# Reading a nanobody interface on a DUF2695 protein

The surface this nanobody covers is mostly helical, with a patch of hydrophobic side chains bordered by acidic ones. It belongs to our target, a bacterial DUF2695 domain-containing protein. All structures and binding effects here come from computation rather than experiment, and they may be mistaken.

Target sequence: MPLSRELFFDLFDFLDVELEYQACQDDFLLTRTFLEEHNVDVETVRDFLEANGAYCDCEVLFNVAERFEE

Starting nanobody: EVQLVESGGGLVQPGGSLRLSCAASGGTVSTGWIGWFRQAPGKEREFVAAIRTSVGSTAYADSVKGRFTISADNSKNTAYLQMNSLKPEDTAVYYCAKYYRSGRFDWGQGTLVTVSS

A model of the two together, with the target as the first chain:
Amino acid sequence: MPLSRELFFDLFDFLDVELEYQACQDDFLLTRTFLEEHNVDVETVRDFLEANGAYCDCEVLFNVAERFEE
Amino acid sequence: EVQLVESGGGLVQPGGSLRLSCAASGGTVSTGWIGWFRQAPGKEREFVAAIRTSVGSTAYADSVKGRFTISADNSKNTAYLQMNSLKPEDTAVYYCAKYYRSGRFDWGQGTLVTVSS
């Protein structure tokens, strides 16, 4: 995994809050914002996200989080 | 704990429409996200649509945008998925899900949708 499980769950919580009030733009805008705040380049994570079915912020929240389900 | 019960699945021809319902009990649809995932044979379960019922915000997978509409009736504790312009690739078991923070989901048992001539 390109991030710790803990950091992925923090990302999901960030996206949950942000997507409540702004629409997904069919890109990784919000995900990039979160990762940059944690000194991570989205390009180091992109292949993992796409391999788990995520091509935009809402798919990161829902497709990737579903794969982390216990 | 919330219990989710899906209904409305069935056989439909390509180009047809179908409406799925998800009734919740033991909890509410008015918090968090409630939505739908689907799983076709031999494929990973994938996100379809979700609604955050407190404010009405919606999210859709790219493959269903413009064809599917998610809604909720908080007074009936029920979410709905209107599926229009159905295609054979929409064939799957459709699962209602409630998403909680930090990657936690509750799942229904699924309803089968078959799109075939």

Residues are numbered sequentially along each chain, without an antibody numbering scheme. The target's F62 sits amid the binder's W33, F37, F47, A50 and Y99. On one side, the binder's CDR2 loop meets target D16 and E20. On the other, binder R45, F105 and W107 meet the stretch from target A65 to E69.

Every replacement is in the binder. Each mutant is built from, and compared with, the baseline, meaning the best design so far.

## 1. S102D and F105Q

Together, S102D and F105Q are predicted to be very damaging. In the baseline's CDR3, S102 hydrogen-bonds to target D13, and F105 rests against target A65, E66 and E69. Aspartate may be repelled by D13, while glutamine gives up a broad nonpolar face. The mutant cannot be placed reliably on the target, so these explanations are inferences.

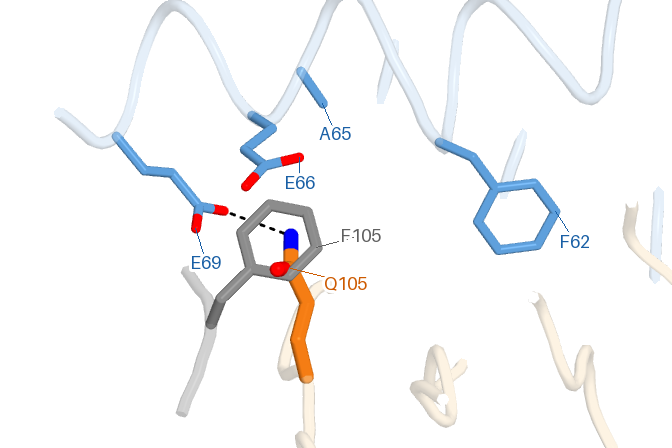
F105Q near target F62, A65, E66 and E69, with the old side chain gray, the new one orange and target residues blue. Here and below, any dashes link polar atoms that lie close in one sampled model; the discussion ignores those that don't recur across predictions.

## 2. R52Q and S102G

With R52Q and S102G, computed binding goes up. In CDR2, R52 forms salt bridges with target D16 and E20, whereas glutamine lies against E20 and hydrogen-bonds to it. Glycine at 102 loses the hydrogen bonds to target D13 and only grazes that residue and F9.

Elsewhere, binder Y99 gains contact with target D16 and F105 gains a backbone hydrogen bond to target E69, while W107 stops packing against E69. A slight resettling of CDR3 may outweigh the lost salt bridges, though neither replacement can be credited alone. Both enter the baseline.

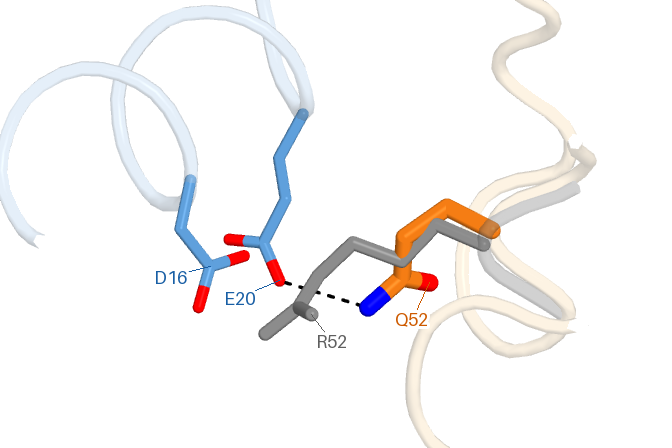
R52Q beside target D16 and E20.

## 3. R101L, G103T and F105G

The combination R101L, G103T and F105G is predicted to destabilize the complex severely, leaving no dependable binding geometry. Binder R101 and G103 make only glancing contacts in the baseline, so the most obvious loss is the ring of F105. Leucine also removes a positive charge near target D13 and D16, and branched threonine may crowd the space by target F9 and A65.

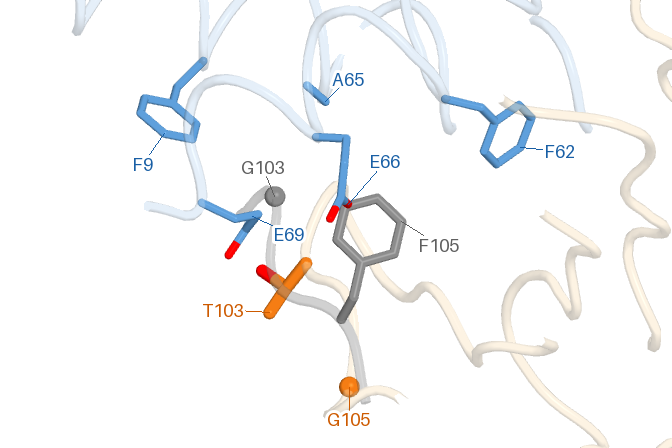
F105G and G103T with target F9, F62, A65, E66 and E69.

## 4. A59G, Y99L and F105Y

Here A59G, Y99L and F105Y make the modelled interaction much weaker. Glycine removes the CDR2 methyl group that meets target C58. Leucine shortens the CDR3 side chain spanning target D16, L61 and F62, and tyrosine adds a hydroxyl at 105. With the mutant's position uncertain, we cannot say which matters most.

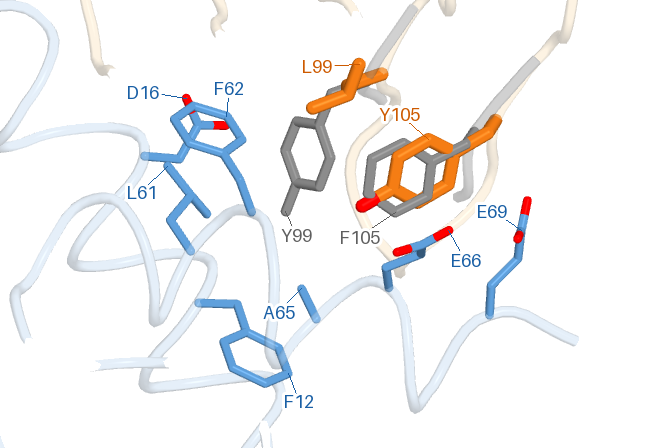
F105Y and Y99L with target F12, D16, L61, F62, A65, E66 and E69.

## 5. Y99W and G102S

Computed binding falls sharply with Y99W and G102S. Tryptophan keeps tyrosine's contacts with target L61 and F62 but loses D16. Serine makes a backbone hydrogen bond to target D13, and binder W107 regains its packing with target E69. These modest changes do not explain so large a drop, although the bulky indole may suit the acidic edge of the patch poorly.

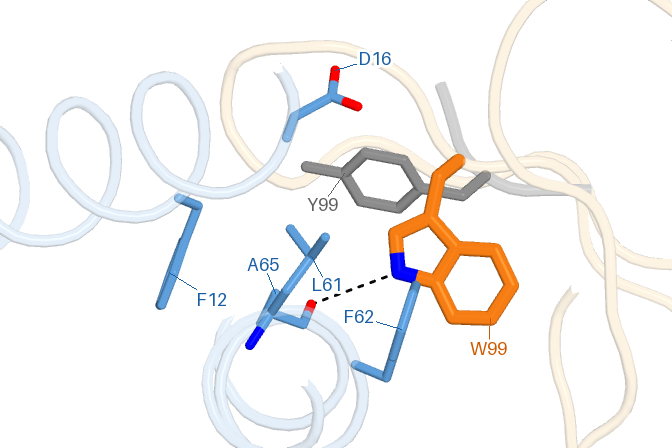
Y99W among target F12, D16, L61, F62 and A65.

## 6. V55P, R101L and F105A

Replacing three residues through V55P, R101L and F105A is predicted to be highly damaging, and no convincing complex emerges. Binder V55 normally leans on target E20, and proline could distort this part of CDR2. Position 101 again loses its charge, while alanine is probably too short to cover target A65, E66 and E69 as F105 does.

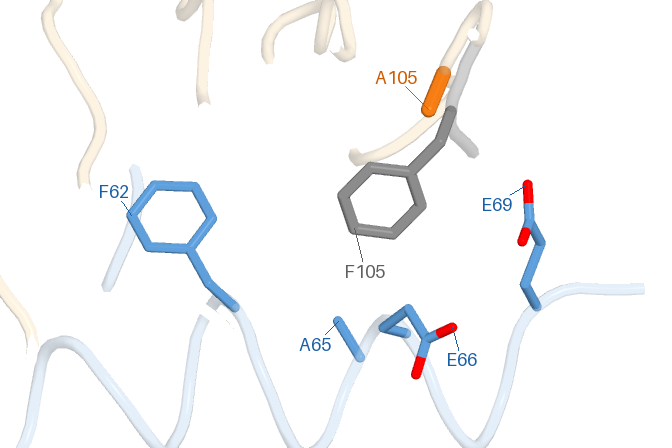
F105A with target F62, A65, E66 and E69, the mutant overlaid on the baseline's pose.

## 7. Y99H and F105Y

The modelled interaction gets far weaker with Y99H and F105Y. Histidine keeps target F62 but loses D16 and L61. Tyrosine at 105 still lies against target E66 and E69 and hydrogen-bonds to the F62 backbone, but it gives up A65 and the backbone bond to E69. Binder R101 moves into contact with target D16. The new interactions apparently cannot repay the lost nonpolar packing.

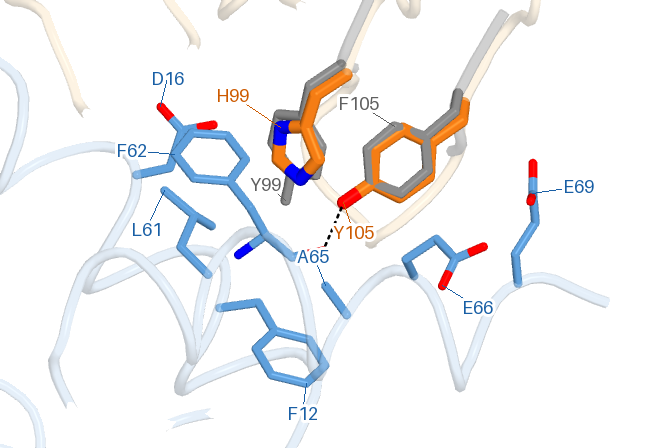
F105Y and Y99H with target F12, D16, L61, F62, A65, E66 and E69.

## 8. A50V, G102I and F105M

A50V, G102I and F105M send computed binding steeply down. Binder A50 already touches target F62, so valine may not have room. Isoleucine puts a greasy branch near target D13, and methionine exchanges the flat ring at 105 for a flexible chain. The mutant's placement is too uncertain to check these ideas.

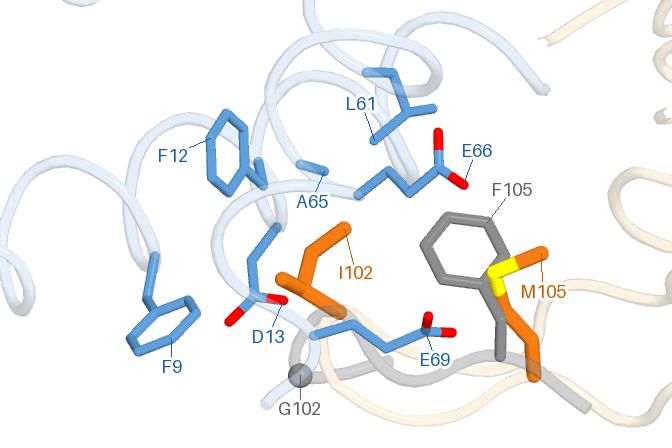
G102I and F105M with target F9, F12, D13, L61, A65, E66 and E69.

## 9. W33L and A50M

The pair W33L and A50M is predicted to destabilize the complex greatly, with no trustworthy arrangement of the two proteins. In CDR1, W33 covers target L19 and F62 and hydrogen-bonds to D16. Leucine offers less surface and no side-chain donor. Methionine at 50 might fill some of the vacated space, but it could equally crowd target F62.

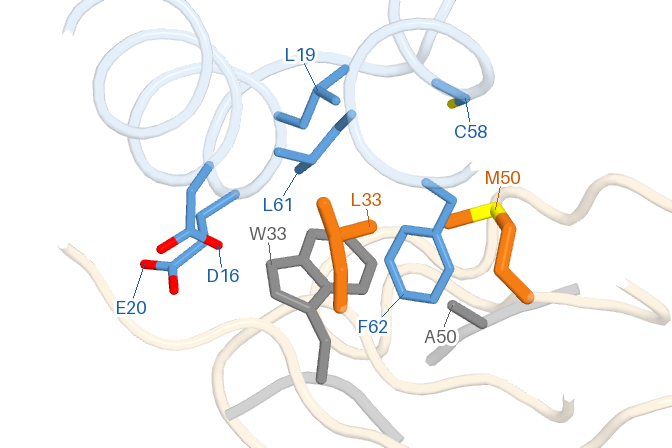
W33L and A50M with target D16, L19, E20, C58, L61 and F62.

## 10. V55K and F105Q

With V55K and F105Q, the modelled interaction becomes much weaker. Lysine might seem a natural partner for target E20, which V55 touches, but the mutant settles into no clear orientation that would show a salt bridge. Any attraction may be too small to offset losing the ring of F105.

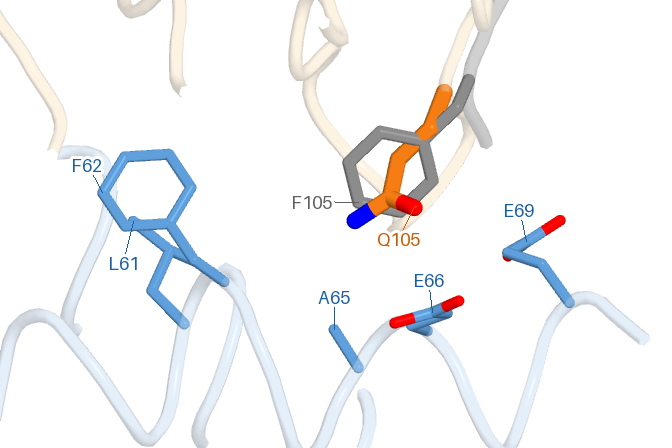
F105Q near target L61, F62, A65, E66 and E69.

## 11. A50L, Y99F and F105K

Introducing A50L, Y99F and F105K is predicted to be severely damaging. Leucine adds bulk against target F62, and phenylalanine removes the hydroxyl from the residue that reaches target D16. Lysine at 105 matches the charge of target E66 and E69 but lacks a flat packing surface. No reliable structure separates these possible costs.

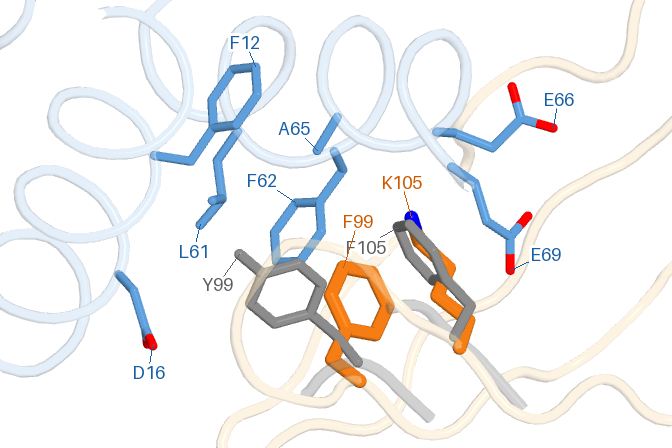
F105K and Y99F with target F12, D16, L61, F62, A65, E66 and E69, the mutant overlaid on the baseline's pose.

## 12. S57G and Y99N

Computed binding drops a long way with S57G and Y99N. In CDR2, S57 lies against target E20 and hydrogen-bonds to its backbone, whereas glycine merely brushes it. Asparagine at 99 retains only target F62, and binder F105 loses target A65. Shortening both side chains seems to loosen two loops at once.

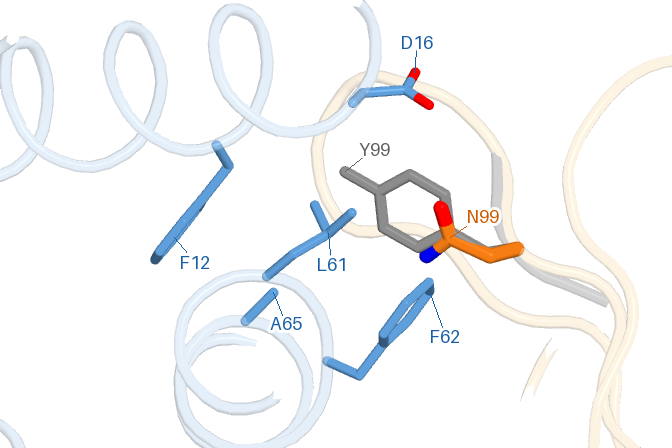
Y99N among target F12, D16, L61, F62 and A65.

## 13. Y99T and R101K

Y99T with R101K is predicted to destabilize the complex. Threonine touches target F62 but no longer reaches D16 or L61, and binder W33 loses its hydrogen bond to D16. Lysine, much like the arginine before it, only skims target D13 and D16, along with V17. The thinner contact around D16 and L61 is a plausible cause.

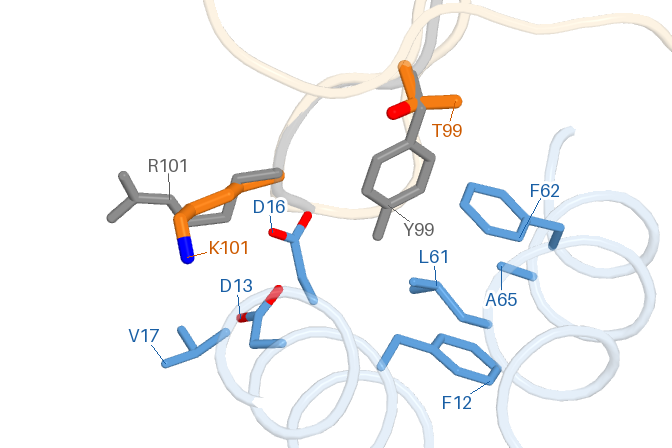
Y99T and R101K with target F12, D13, D16, V17, L61, F62 and A65.

## 14. Y99M and R101K

For Y99M and R101K, computed binding goes down. Methionine also keeps only target F62, although K101 now forms a salt bridge with target D16. That ion pair apparently does not make up for the packing lost at binder position 99.

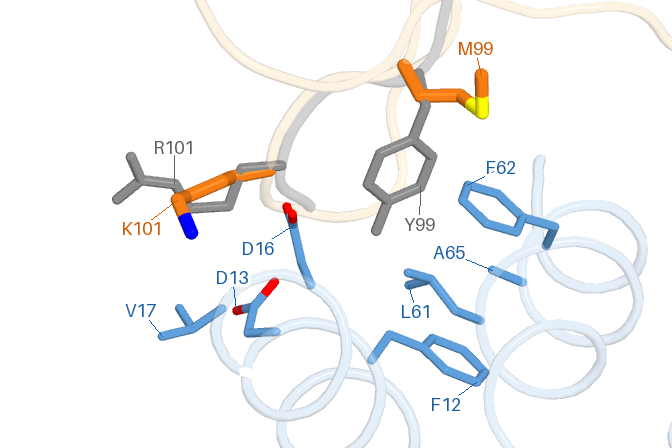
Y99M and R101K with target F12, D13, D16, V17, L61, F62 and A65.

## 15. Y99R and G103A

Together, Y99R and G103A are predicted to be advantageous. Arginine gives up target F62 but lies along F12, D16 and L61 and forms salt bridges with D13 and D16. Its long hydrocarbon stem and charged tip suit a place where nonpolar surface meets acid.

Where G103 hardly made contact, alanine nestles among target F9, F12, A65 and F68, apparently filling a small hollow. Binder W33 shifts its hydrogen bond to the backbone of target D16, and W107 again packs against target E69. Either replacement could drive the gain, and both join the baseline.

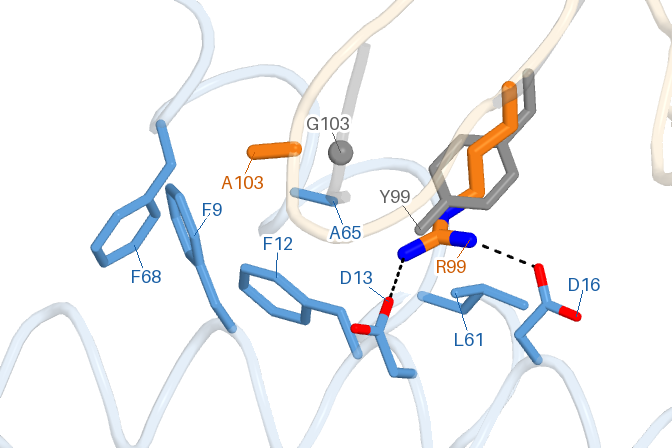
Y99R and G103A with target F9, F12, D13, D16, L61, A65 and F68.

## 16. W33I and S57R

The modelled interaction weakens drastically with W33I and S57R. Isoleucine cannot supply tryptophan's hydrogen bond to the target D16 backbone and probably covers less of L19 and F62. Arginine could attract target E20, but may be too large for serine's close approach to its backbone. How this mutant would sit remains unresolved.

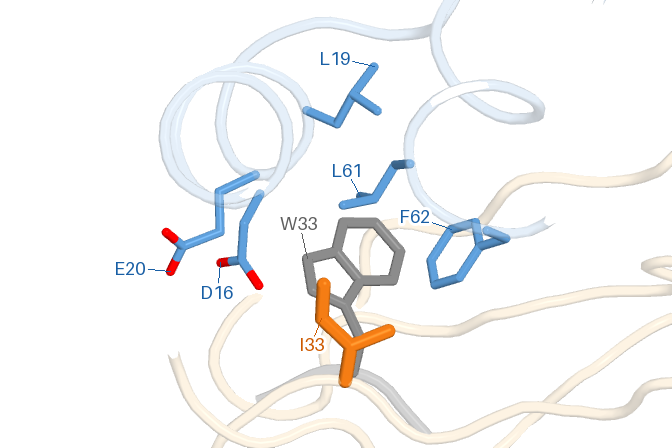
W33I with target D16, L19, E20, L61 and F62, the mutant overlaid on the baseline's pose.

## 17. S57Y and F105L

S57Y and F105L are predicted to destabilize the complex strongly, again without a credible bound structure. Tyrosine puts a large ring where S57 sits close to target E20. Leucine keeps position 105 hydrophobic, but may not reproduce phenylalanine's fit across target A65, E66 and E69.

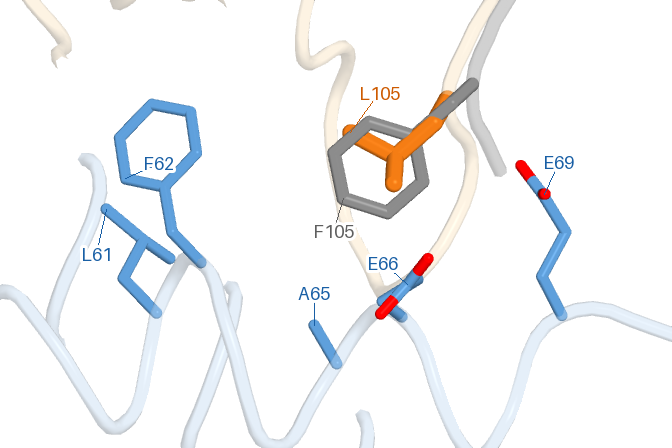
F105L near target L61, F62, A65, E66 and E69.

## 18. V29I, T31N and G102S

With V29I, T31N and G102S, the modelled interaction gets stronger. Serine keeps the backbone hydrogen bond that G102 now makes to target D13 and adds contact with target F9. The two CDR1 positions make no lasting target contact before or after, so any effect of theirs is presumably indirect.

G102S also appears in mutant 5, which fares far worse than its baseline, so its value may depend on its neighbours. All three replacements are carried forward.

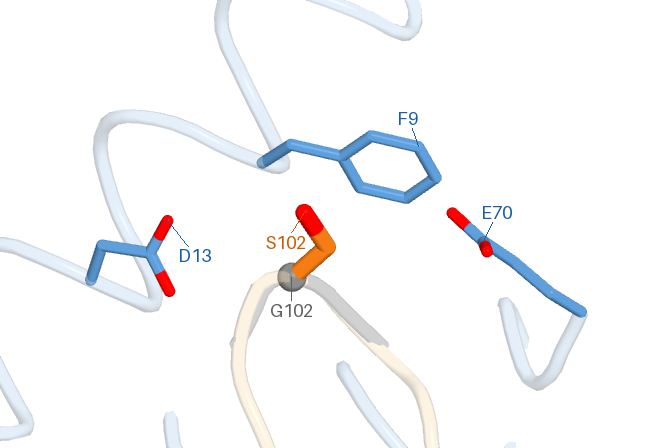
G102S beside target F9, D13 and E70.

## 19. Q52R and R99K

The pair Q52R and R99K is predicted to be tolerated, with computed binding essentially unchanged. Arginine at 52 restores salt bridges to target D16 and E20. Lysine at 99 lies against target L61 and F62 but loses the salt bridges to D13 and D16.

Binder S54 gains a hydrogen bond to target E20, while W33 and R45 gain contact with target L61 and E66, respectively. However, binder W33 loses its hydrogen bond to target D16, and A103 loses target F12. Gains and losses seem to cancel, and the baseline stays.

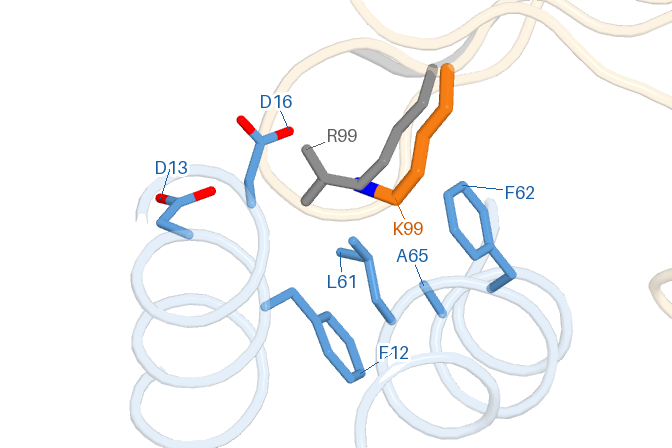
R99K among target F12, D13, D16, L61, F62 and A65.

## What this target wants from a binder

The best design is mutant 18, whose computed binding is far better than the starting nanobody's. It carries V29I, T31N, R52Q, Y99R and G103A, with position 102 back to serine.

Final sequence: EVQLVESGGGLVQPGGSLRLSCAASGGTISNGWIGWFRQAPGKEREFVAAIQTSVGSTAYADSVKGRFTISADNSKNTAYLQMNSLKPEDTAVYYCAKRYRSARFDWGQGTLVTVSS

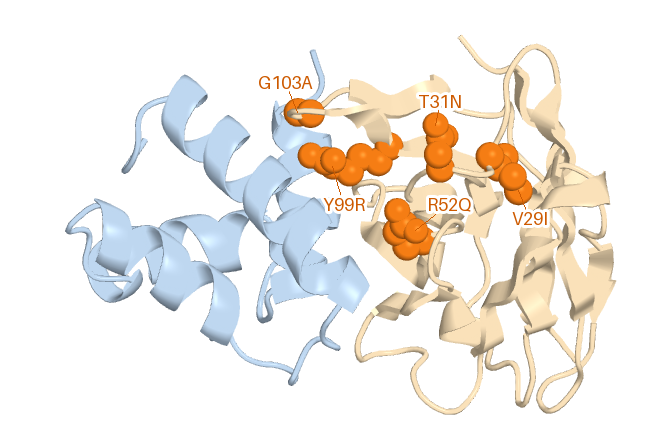
The final complex, with the target pale blue, the binder pale orange and side chains that differ from the start as orange spheres.

The predictions favor enclosing target F62 with the binder's aromatic W33, F37 and F47 and a small A50. They also favor binder F105 across target A65, E66 and E69, supported by W107 and the salt bridges of R45. These framework contacts are never tested directly, apart from the neighbouring CDR2 position 50.

At binder position 99, they favor a long, positive side chain that reaches target L61: arginine, which also pairs with D13 and D16, or lysine when R52 engages D16. Small residues suit the nearby nonpolar patch, with A103 among target F9, F12, A65 and F68, and S102 by F9 and D13. Target E20 is well served by a compact S57 and either glutamine or arginine at binder position 52.

The predictions argue against replacing binder W33, S57 or F105, enlarging A50, or putting a neutral residue other than tyrosine at 99. Because replacements always come in groups, these are patterns rather than isolated effects. Even on this acidic surface, positive charge appears useful only where the packing around it survives.